The target is an archaeal TFIIS-type domain-containing protein.

Target sequence: MVREKLNTRNRISNWMKVATREQVIRALRKVFEENRVISSQKRLRELVSSYLKKGEEVYHVSEERLRKLAIKEKLATVEIYSREGNPEKILAKCPVCGSNLDKIKNLTIWGGEVTIEYVCQTCGYWSGKKKRIPTKYVFHALSR

Starting antibody Fv, with heavy (HC) and light (LC) chains each numbered sequentially: VH: QVQLQESGPGLVKPSETLSLTCTVSGYSITSGHNWNWIRQPFGKGLEWMGYINYRGITLFNPSLKNRVTISRDTSKNQFSLKLSSVTAADTAVYYCARDTDRRSMAYWGQGTTVTVSS VL: DIQMTQSPSSLSASVGDRVTITCRASQDLKIFFNWYQQKPGKAPKLLIYYISRLQSGVPSRFSGSGSGTDYTFTISSLQPEDIATYFCQQSGIFLYTFGGGTKLEIK

Predicted structure:
Amino acid sequence: MVREKLNTRNRISNWMKVATREQVIRALRKVFEENRVISSQKRLRELVSSYLKKGEEVYHVSEERLRKLAIKEKLATVEIYSREGNPEKILAKCPVCGSNLDKIKNLTIWGGEVTIEYVCQTCGYWSGKKKRIPTKYVFHALSR
Amino acid sequence: QVQLQESGPGLVKPSETLSLTCTVSGYSITSGHNWNWIRQPFGKGLEWMGYINYRGITLFNPSLKNRVTISRDTSKNQFSLKLSSVTAADTAVYYCARDTDRRSMAYWGQGTTVTVSS
Amino acid sequence: DIQMTQSPSSLSASVGDRVTITCRASQDLKIFFNWYQQKPGKAPKLLIYYISRLQSGVPSRFSGSGSGTDYTFTISSLQPEDIATYFCQQSGIFLYTFGGGTKLEIK
Repeated sequence: MVREKLNTRNRISNWMKVATREQVIRALRKVFEENRVISSQKRLRELVSSYLKKGEEVYHVSEERLRKLAIKEKLATVEIYSREGNPEKILAKCPVCGSNLDKIKNLTIWGGEVTIEYVCQTCGYWSGKKKRIPTKYVFHALSR
Repeated sequence: QVQLQESGPGLVKPSETLSLTCTVSGYSITSGHNWNWIRQPFGKGLEWMGYINYRGITLFNPSLKNRVTISRDTSKNQFSLKLSSVTAADTAVYYCARDTDRRSMAYWGQGTTVTVSS
Repeated sequence: DIQMTQSPSSLSASVGDRVTITCRASQDLKIFFNWYQQKPGKAPKLLIYYISRLQSGVPSRFSGSGSGTDYTFTISSLQPEDIATYFCQQSGIFLYTFGGGTKLEIK
């Protein structure tokens, strides 16, 4: 059991636990069965935390972990709002879900190739050469 | 309110160059997105021809065998299509369209008919 | 190159019917899959993106589903204003590719 440090002011009676992957996935399924649209990461975390609470035990799950698991486990799709970020940053992985990015390339007039876009086939994030910075996520439950 | 409108000659002679312009209002073509040309022969499906993106970089449908050029005039907020060496098979309705951040085309012009005939 | 085979090419149905249109791709697709409606004499209108997500303002009787090579578009209860040609599109692999279209008529 891993304990996560919280803001220490006035939290002496609560012990934070890290939920297992299986616990989080089960909670996400329940949340999305009852909530077809969730308008923010904060709201998603509130709902999942409520399902995980047991007696005096309190579970902490990060917004990022919840987003990535919801997408990877195909429990929801996301509607991504973003802004253009710093130019010329090299994209290693999708900033939304952590998956590998595909490159869209064009041929130069000299027969070479140049990358013009990056797309995430898992969650739908994409950018030109400039990294786009996600600013808001709306979650849409997937039908089974 | 983003609006797109195609303009150009409705009749083009075989072997000549078809030239169309899309005028964009309500959004600057240098601010984002891909700016596309799509055509539809009468009674047939849609064919994506290519785009110019907000940075001026182009991507073309290879089925058009280098006959396509797409360019822009940022001072007029316009982007243009040239299709060289036209034949009757190039007779179609031509659309300009803007994609979304989701790689879907939500904004279309009304279309313009181009007939290739002697 | 990706080939998109849309079926049926035409379809007649009555008001209130459930209508299903399919699109098959020549290779596995992922999330970048769209559906468009085109009424006679007009430009296409985006209905569905990301396989199943409704564009703003699109009635809930429209839906989409699918994965891999097989994708389905459904109108749960056909209305008279749904007379149109419907197109699928992939936009995530190399180029933008449209299906051949399905012309939908009311009996």

Every structure and binding change here is computed, not measured.

Is LC I31Y+R53K, in CDR-L1 and CDR-L2, a predicted improvement or a regression over the starting design, our first incumbent?

Result: A regression. The edits add an aromatic ring and exchange one positive side chain for another. Neither design settles into a reliable pose, so contacts cannot explain the loss.

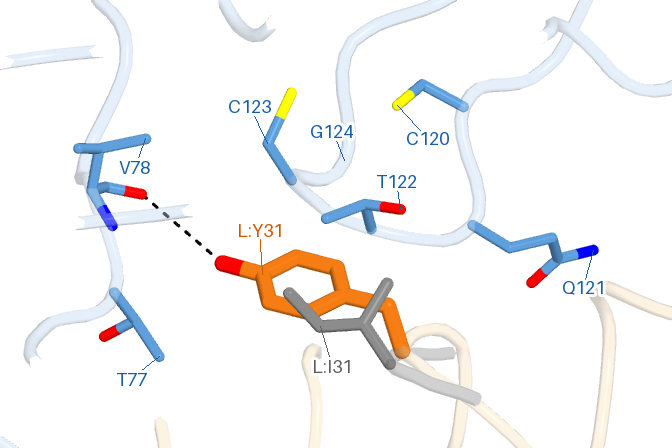
LC I31Y with target T77 and C120 to G124; close-ups show the old side chain in gray, the new in orange and the target in blue. The close-ups each come from a single predicted structure, whose polar contacts are dashed; the description keeps to bonds found in a majority of the models.

Imagine a mutant that differs from the incumbent only by LC I31M+F94Y. How would its predicted affinity compare?

Result: Lower. CDR-L1 gets a flexible methionine and CDR-L3 an extra hydroxyl, but the pose stays uncertain and neither edit can be singled out.

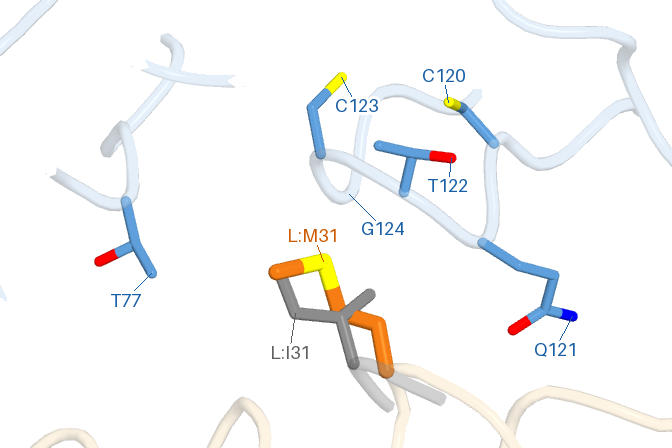
LC I31M with target T77 and C120 to G124.

Could LC S52N+G92Y cost the binder some of its modelled grip?

Result: Yes, the grip loosens. Both edits enlarge small residues, in CDR-L2 and CDR-L3, with no dependable contacts to show which matters.

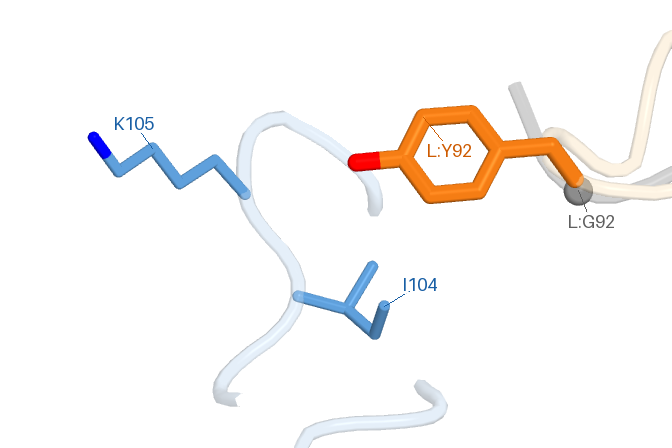
LC G92Y with target I104 and K105, the old binder overlaid on the new pose.

Does LC F32W improve on the incumbent's predicted binding or set it back?

Result: It sets it back. Tryptophan offers CDR-L1 a broader ring and a hydrogen bond donor, yet the binder's placement remains unresolved.

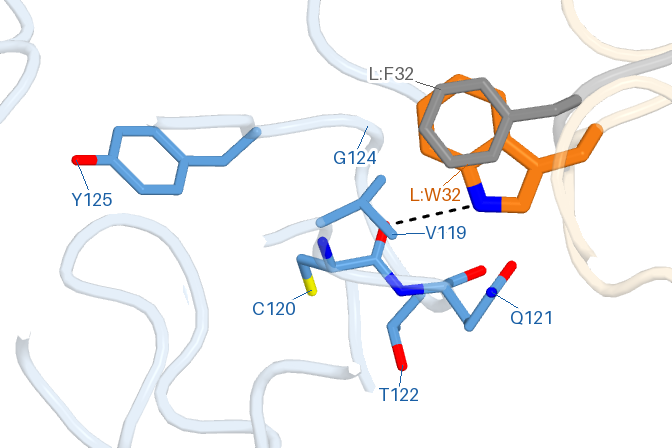
LC F32W with target V119, Q121, G124 and Y125.

With LC S52D as the only edit, how does computed affinity compare?

Result: It is lower. This puts a negative charge in CDR-L2, and the model is too unsure of the pose to say what that charge meets.

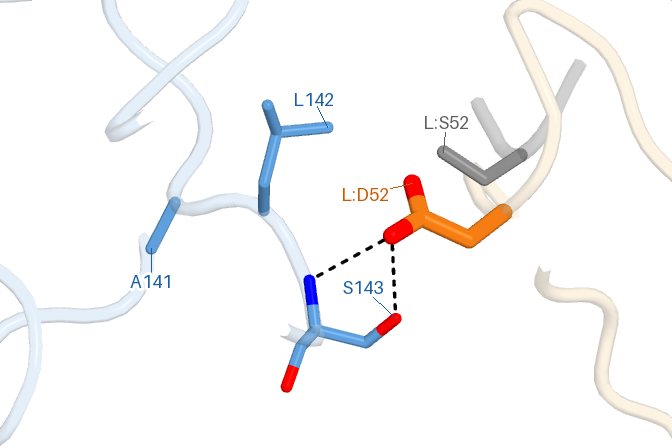
LC S52D with target A141, L142 and S143.

Might LC I31Q loosen the predicted hold on the target?

Result: Yes. A polar amide fares worse than the branched, hydrophobic isoleucine, again without a trustworthy structure to explain why.

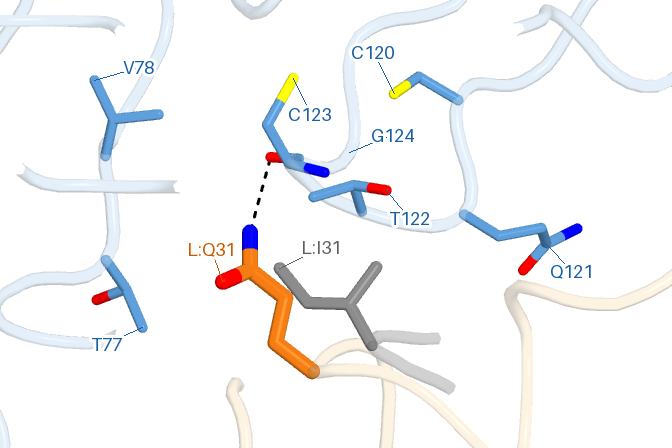
LC I31Q with target T77 and C120 to G124.

Is the LC F32I mutant a step forward or back in modelled binding?

Result: A step back. Like tryptophan, the smaller, nonaromatic isoleucine falls short of phenylalanine and leaves the docking uncertain.

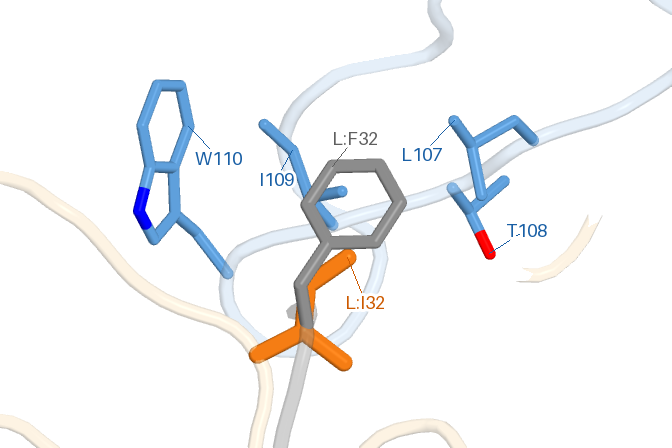
LC F32I with target L107 to W110, the old binder overlaid on the new pose.

Suppose CDR-L1 takes LC K30Y+I31F. What happens to expected affinity?

Result: It falls. Adjacent aromatics replace a lysine and an isoleucine without producing a convincing pose. Every mutant that changes LC I31 has so far done worse, though only glutamine was tried alone.

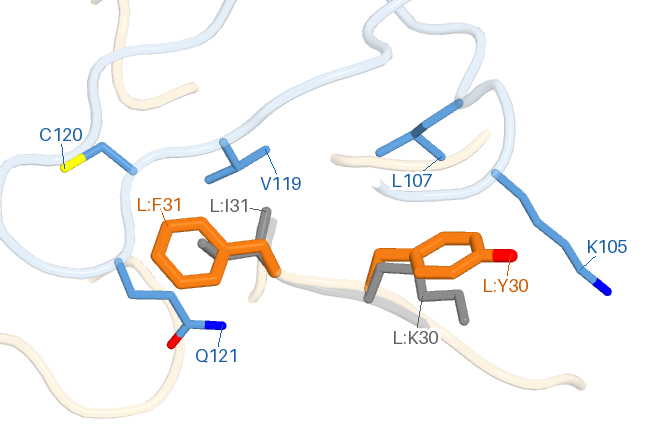
LC K30Y+I31F with target K105, L107 and V119 to Q121, the old binder overlaid on the new pose.

Could LC G92D weaken the predicted grip?

Result: Yes, it weakens. Aspartate adds charge and restricts the CDR-L3 backbone, but no firm pose links either effect to the outcome. The starting design remains the incumbent.

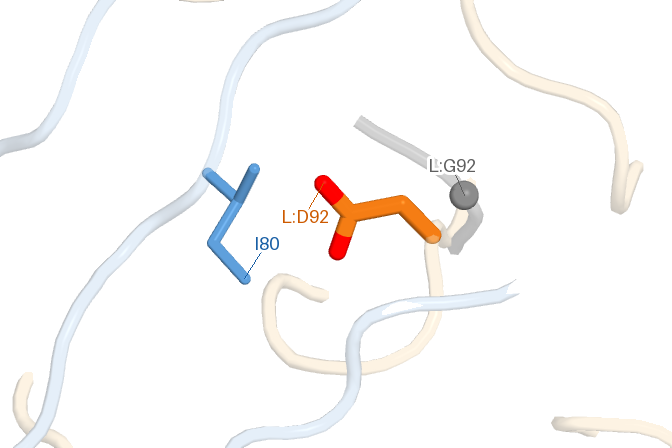
LC G92D with target I80.

For predicted binding, is HC D101F an improvement or a regression?

Result: An improvement, and the mutant becomes the incumbent. Where the aspartate had no reliable placement, the new CDR-H3 phenylalanine rests against target W126, a strand residue. A hydrophobic ring plausibly suits that tryptophan better than a carboxylate, which is costly to strip of water. Shedding the charge may matter as much as gaining the ring.

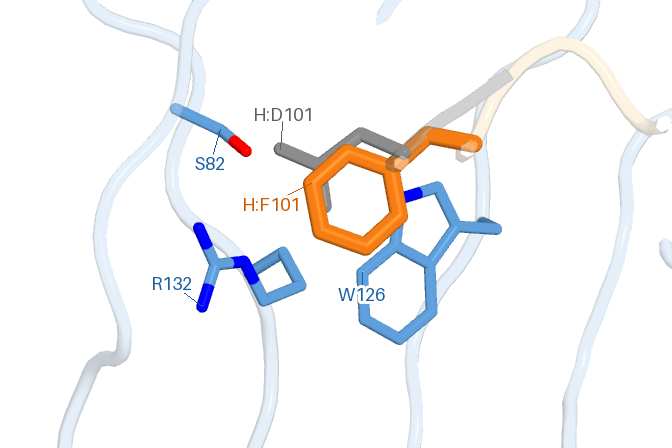
HC D101F with target S82, W126 and R132.

Picture the new incumbent with HC Y54G. How would its modelled affinity compare?

Result: It would be lower. This CDR-H2 tyrosine only grazes target E84, W126 and G128, but glycine keeps no consistent contact at all. The pose moves, and LC F32 comes to lie against target V119. The ring may help position the binder, or glycine may make the loop too flexible.

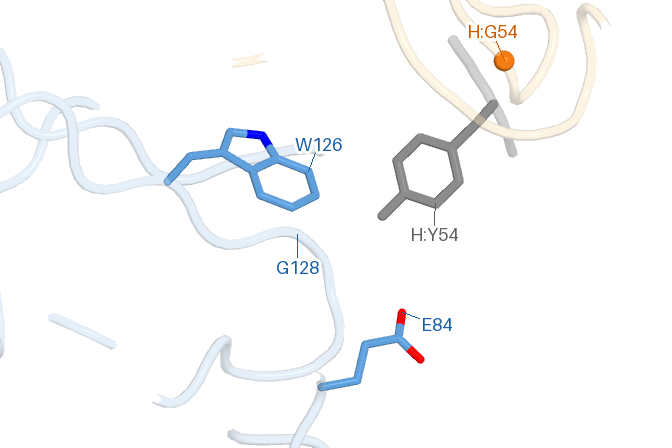
HC Y54G with target E84, W126 and G128.

Could HC R55E+I57A, both in CDR-H2, cost the binder some predicted grip?

Result: No, the grip tightens greatly, and both edits are carried forward. HC R55 only brushed target K129. The glutamate lies against the target loop at G128 and K129 and hydrogen bonds to the backbone of K129 and K130. A lysine-bearing loop probably welcomes an acid more than an arginine, even with the like charge of target E84 nearby. HC A57 keeps the isoleucine's contact with target I116.

Elsewhere, the HC S31 backbone bonds to target R132, HC N34 meets target W126, and HC Y51 hydrogen bonds to target E117. LC I31 gives up its packing on target T77 and T122 and its backbone bond with Q121. The interface has reorganized, and the credit belongs to the pair of edits.

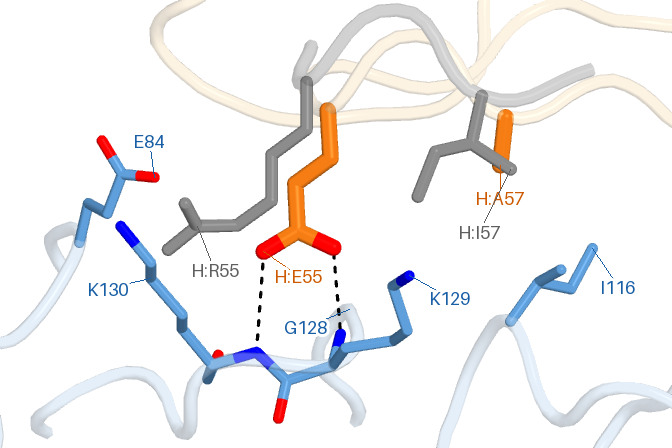
HC R55E+I57A with target E84, I116 and G128 to K130, the old binder overlaid on the new pose.

Is LC G92Y, now on its own, a predicted gain or loss against this incumbent?

Result: A large loss. The glycine's backbone hydrogen bonds to target Q121, whereas tyrosine merely leans on that loop residue, and the pose changes. The heavy chain suffers too: HC L59 leaves target N106, HC F101 loses its backbone bond to target W126, and HC R103 loses its salt bridge with target E117. Together with the earlier aspartate result, this suggests that the position needs glycine's small size or backbone freedom.

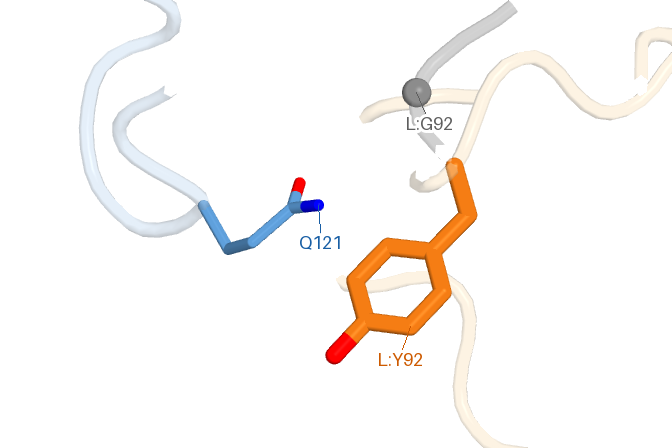
LC G92Y with target Q121.

If a mutant carries HC F101G+LC R53T, how does its computed affinity compare?

Result: It is higher, and this becomes the incumbent. By now HC F101 sits against target I80 and Y81, with a backbone bond to W126; glycine only skims target G124 and W126. In CDR-L2, threonine keeps the arginine's hydrogen bond to target T77 and its packing on H140, but drops its hydrogen bond to H140. LC Y50 gains contact with target T77.

Shorter side chains may let the loops sit closer, though neither edit is isolated. The ring at HC 101 is evidently dispensable in this combination, which fits the idea that removing aspartate was part of the earlier gain.

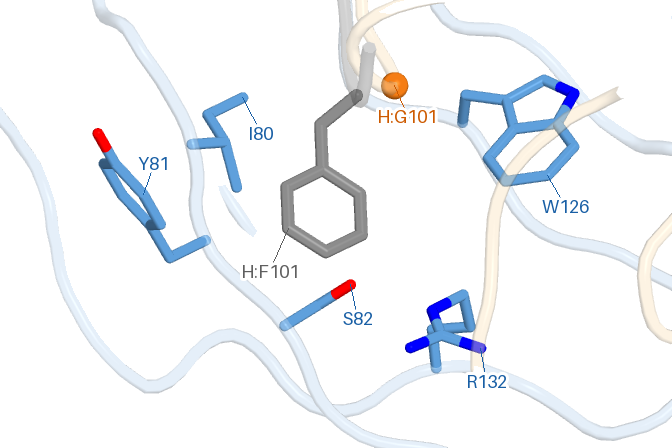
HC F101G with target I80, Y81, S82, W126 and R132.

Could LC T53V reduce the modelled grip?

Result: Yes, it slips. Valine has nearly threonine's shape, with a methyl in place of the hydroxyl. It touches target T77 and H140 but cannot make the hydrogen bond to T77, and HC R103 also loses contact with target W126. Both arginine and threonine made that bond, so it is a likely reason for the difference.

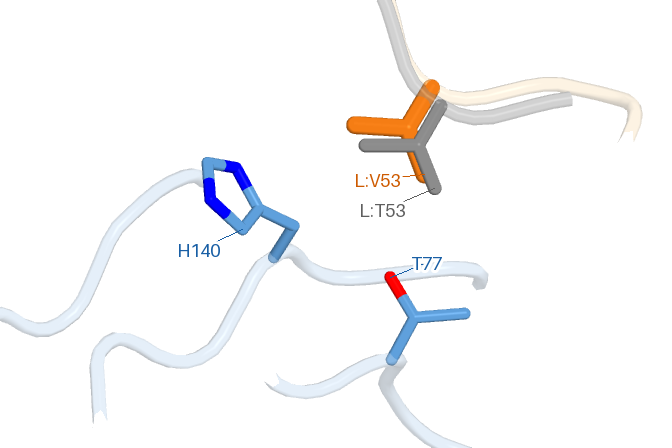
LC T53V with target T77 and H140.

Is LC F94Y alone better or worse than the incumbent in predicted binding?

Result: Neither; it performs on par. Phenylalanine makes only glancing contact with target K103 and I104. Tyrosine settles against target L107, and HC R103 picks up target V119, but the added packing brings no clear benefit and the edit is not kept.

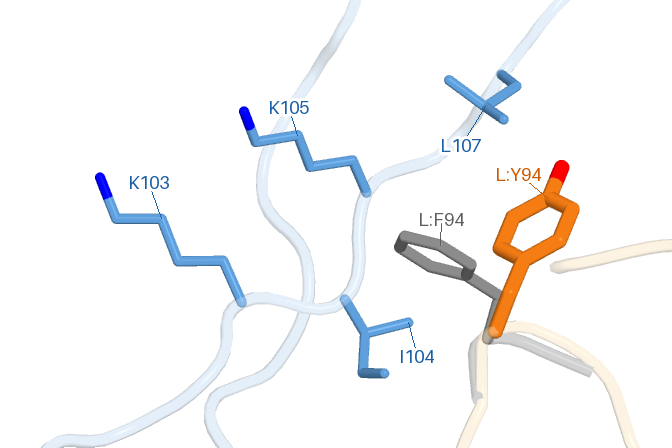
LC F94Y with target K103, I104, K105 and L107.

Imagine the incumbent with only LC S52Q. How would its expected affinity compare?

Result: Roughly unchanged, so the incumbent stays. Serine hardly reaches target L142, while the longer glutamine packs against it. A polar side chain probably earns little from touching this loop leucine.

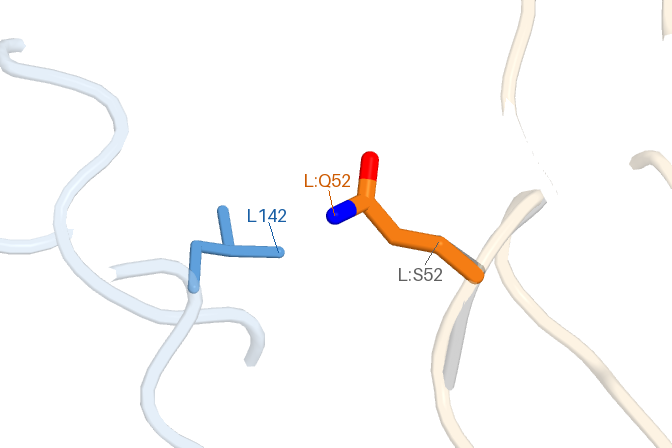
LC S52Q with target L142.

The best design overall carries HC R55E+I57A+D101G and LC R53T. It has a confidently modelled interface and is predicted to bind far better than the start.

Final sequence: VH: QVQLQESGPGLVKPSETLSLTCTVSGYSITSGHNWNWIRQPFGKGLEWMGYINYEGATLFNPSLKNRVTISRDTSKNQFSLKLSSVTAADTAVYYCARDTGRRSMAYWGQGTTVTVSS VL: DIQMTQSPSSLSASVGDRVTITCRASQDLKIFFNWYQQKPGKAPKLLIYYISTLQSGVPSRFSGSGSGTDYTFTISSLQPEDIATYFCQQSGIFLYTFGGGTKLEIK

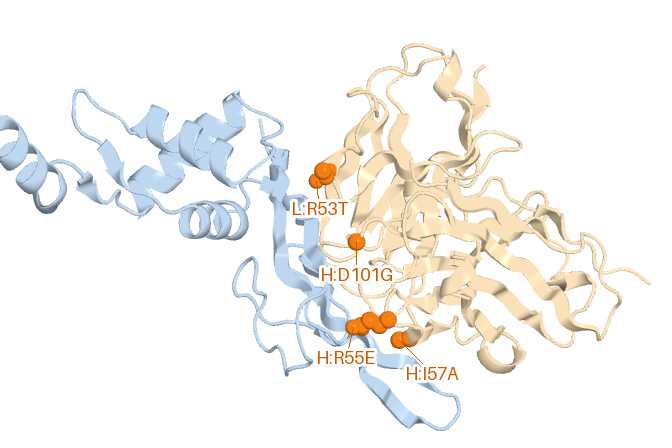
The whole final complex, with the target in pale blue, the binder in pale orange and side chains that differ from the start as orange spheres.

What does this target want? The predictions favor a heavy chain that covers target W126 and the loop just beyond it. HC Y54 supplies an aromatic ring against target E84, W126, G128 and R132, while HC N34 and R103 also touch W126. An acid at HC 55, bonded to the backbone of target K129 and K130, is favored together with a small alanine at HC 57 against target I116.

The target's strand glutamates take positive and polar partners in the model: E79 forms a salt bridge with HC R102, and E117 forms one with HC R103 while hydrogen bonding to HC Y51 and N53. The backbones of HC S31 and T58 add bonds to target R132 and N106, respectively.

On the light chain, the predictions favor keeping LC K30, I31 and F32 around target Q121, with glycine at LC 92 bonding to it through the backbone. Target T77 and H140 suit hydroxyl-bearing partners: LC T53 bonds to T77, LC Y50 packs beside it, and the framework residue LC Y49 bonds to H140.

The same predictions argue against aspartate at HC 101, stripping the ring from HC 54, losing the hydrogen bond at LC 53 and, most strongly, adding bulk at LC 92. Extra packing from LC 52 or LC 94 makes little computed difference.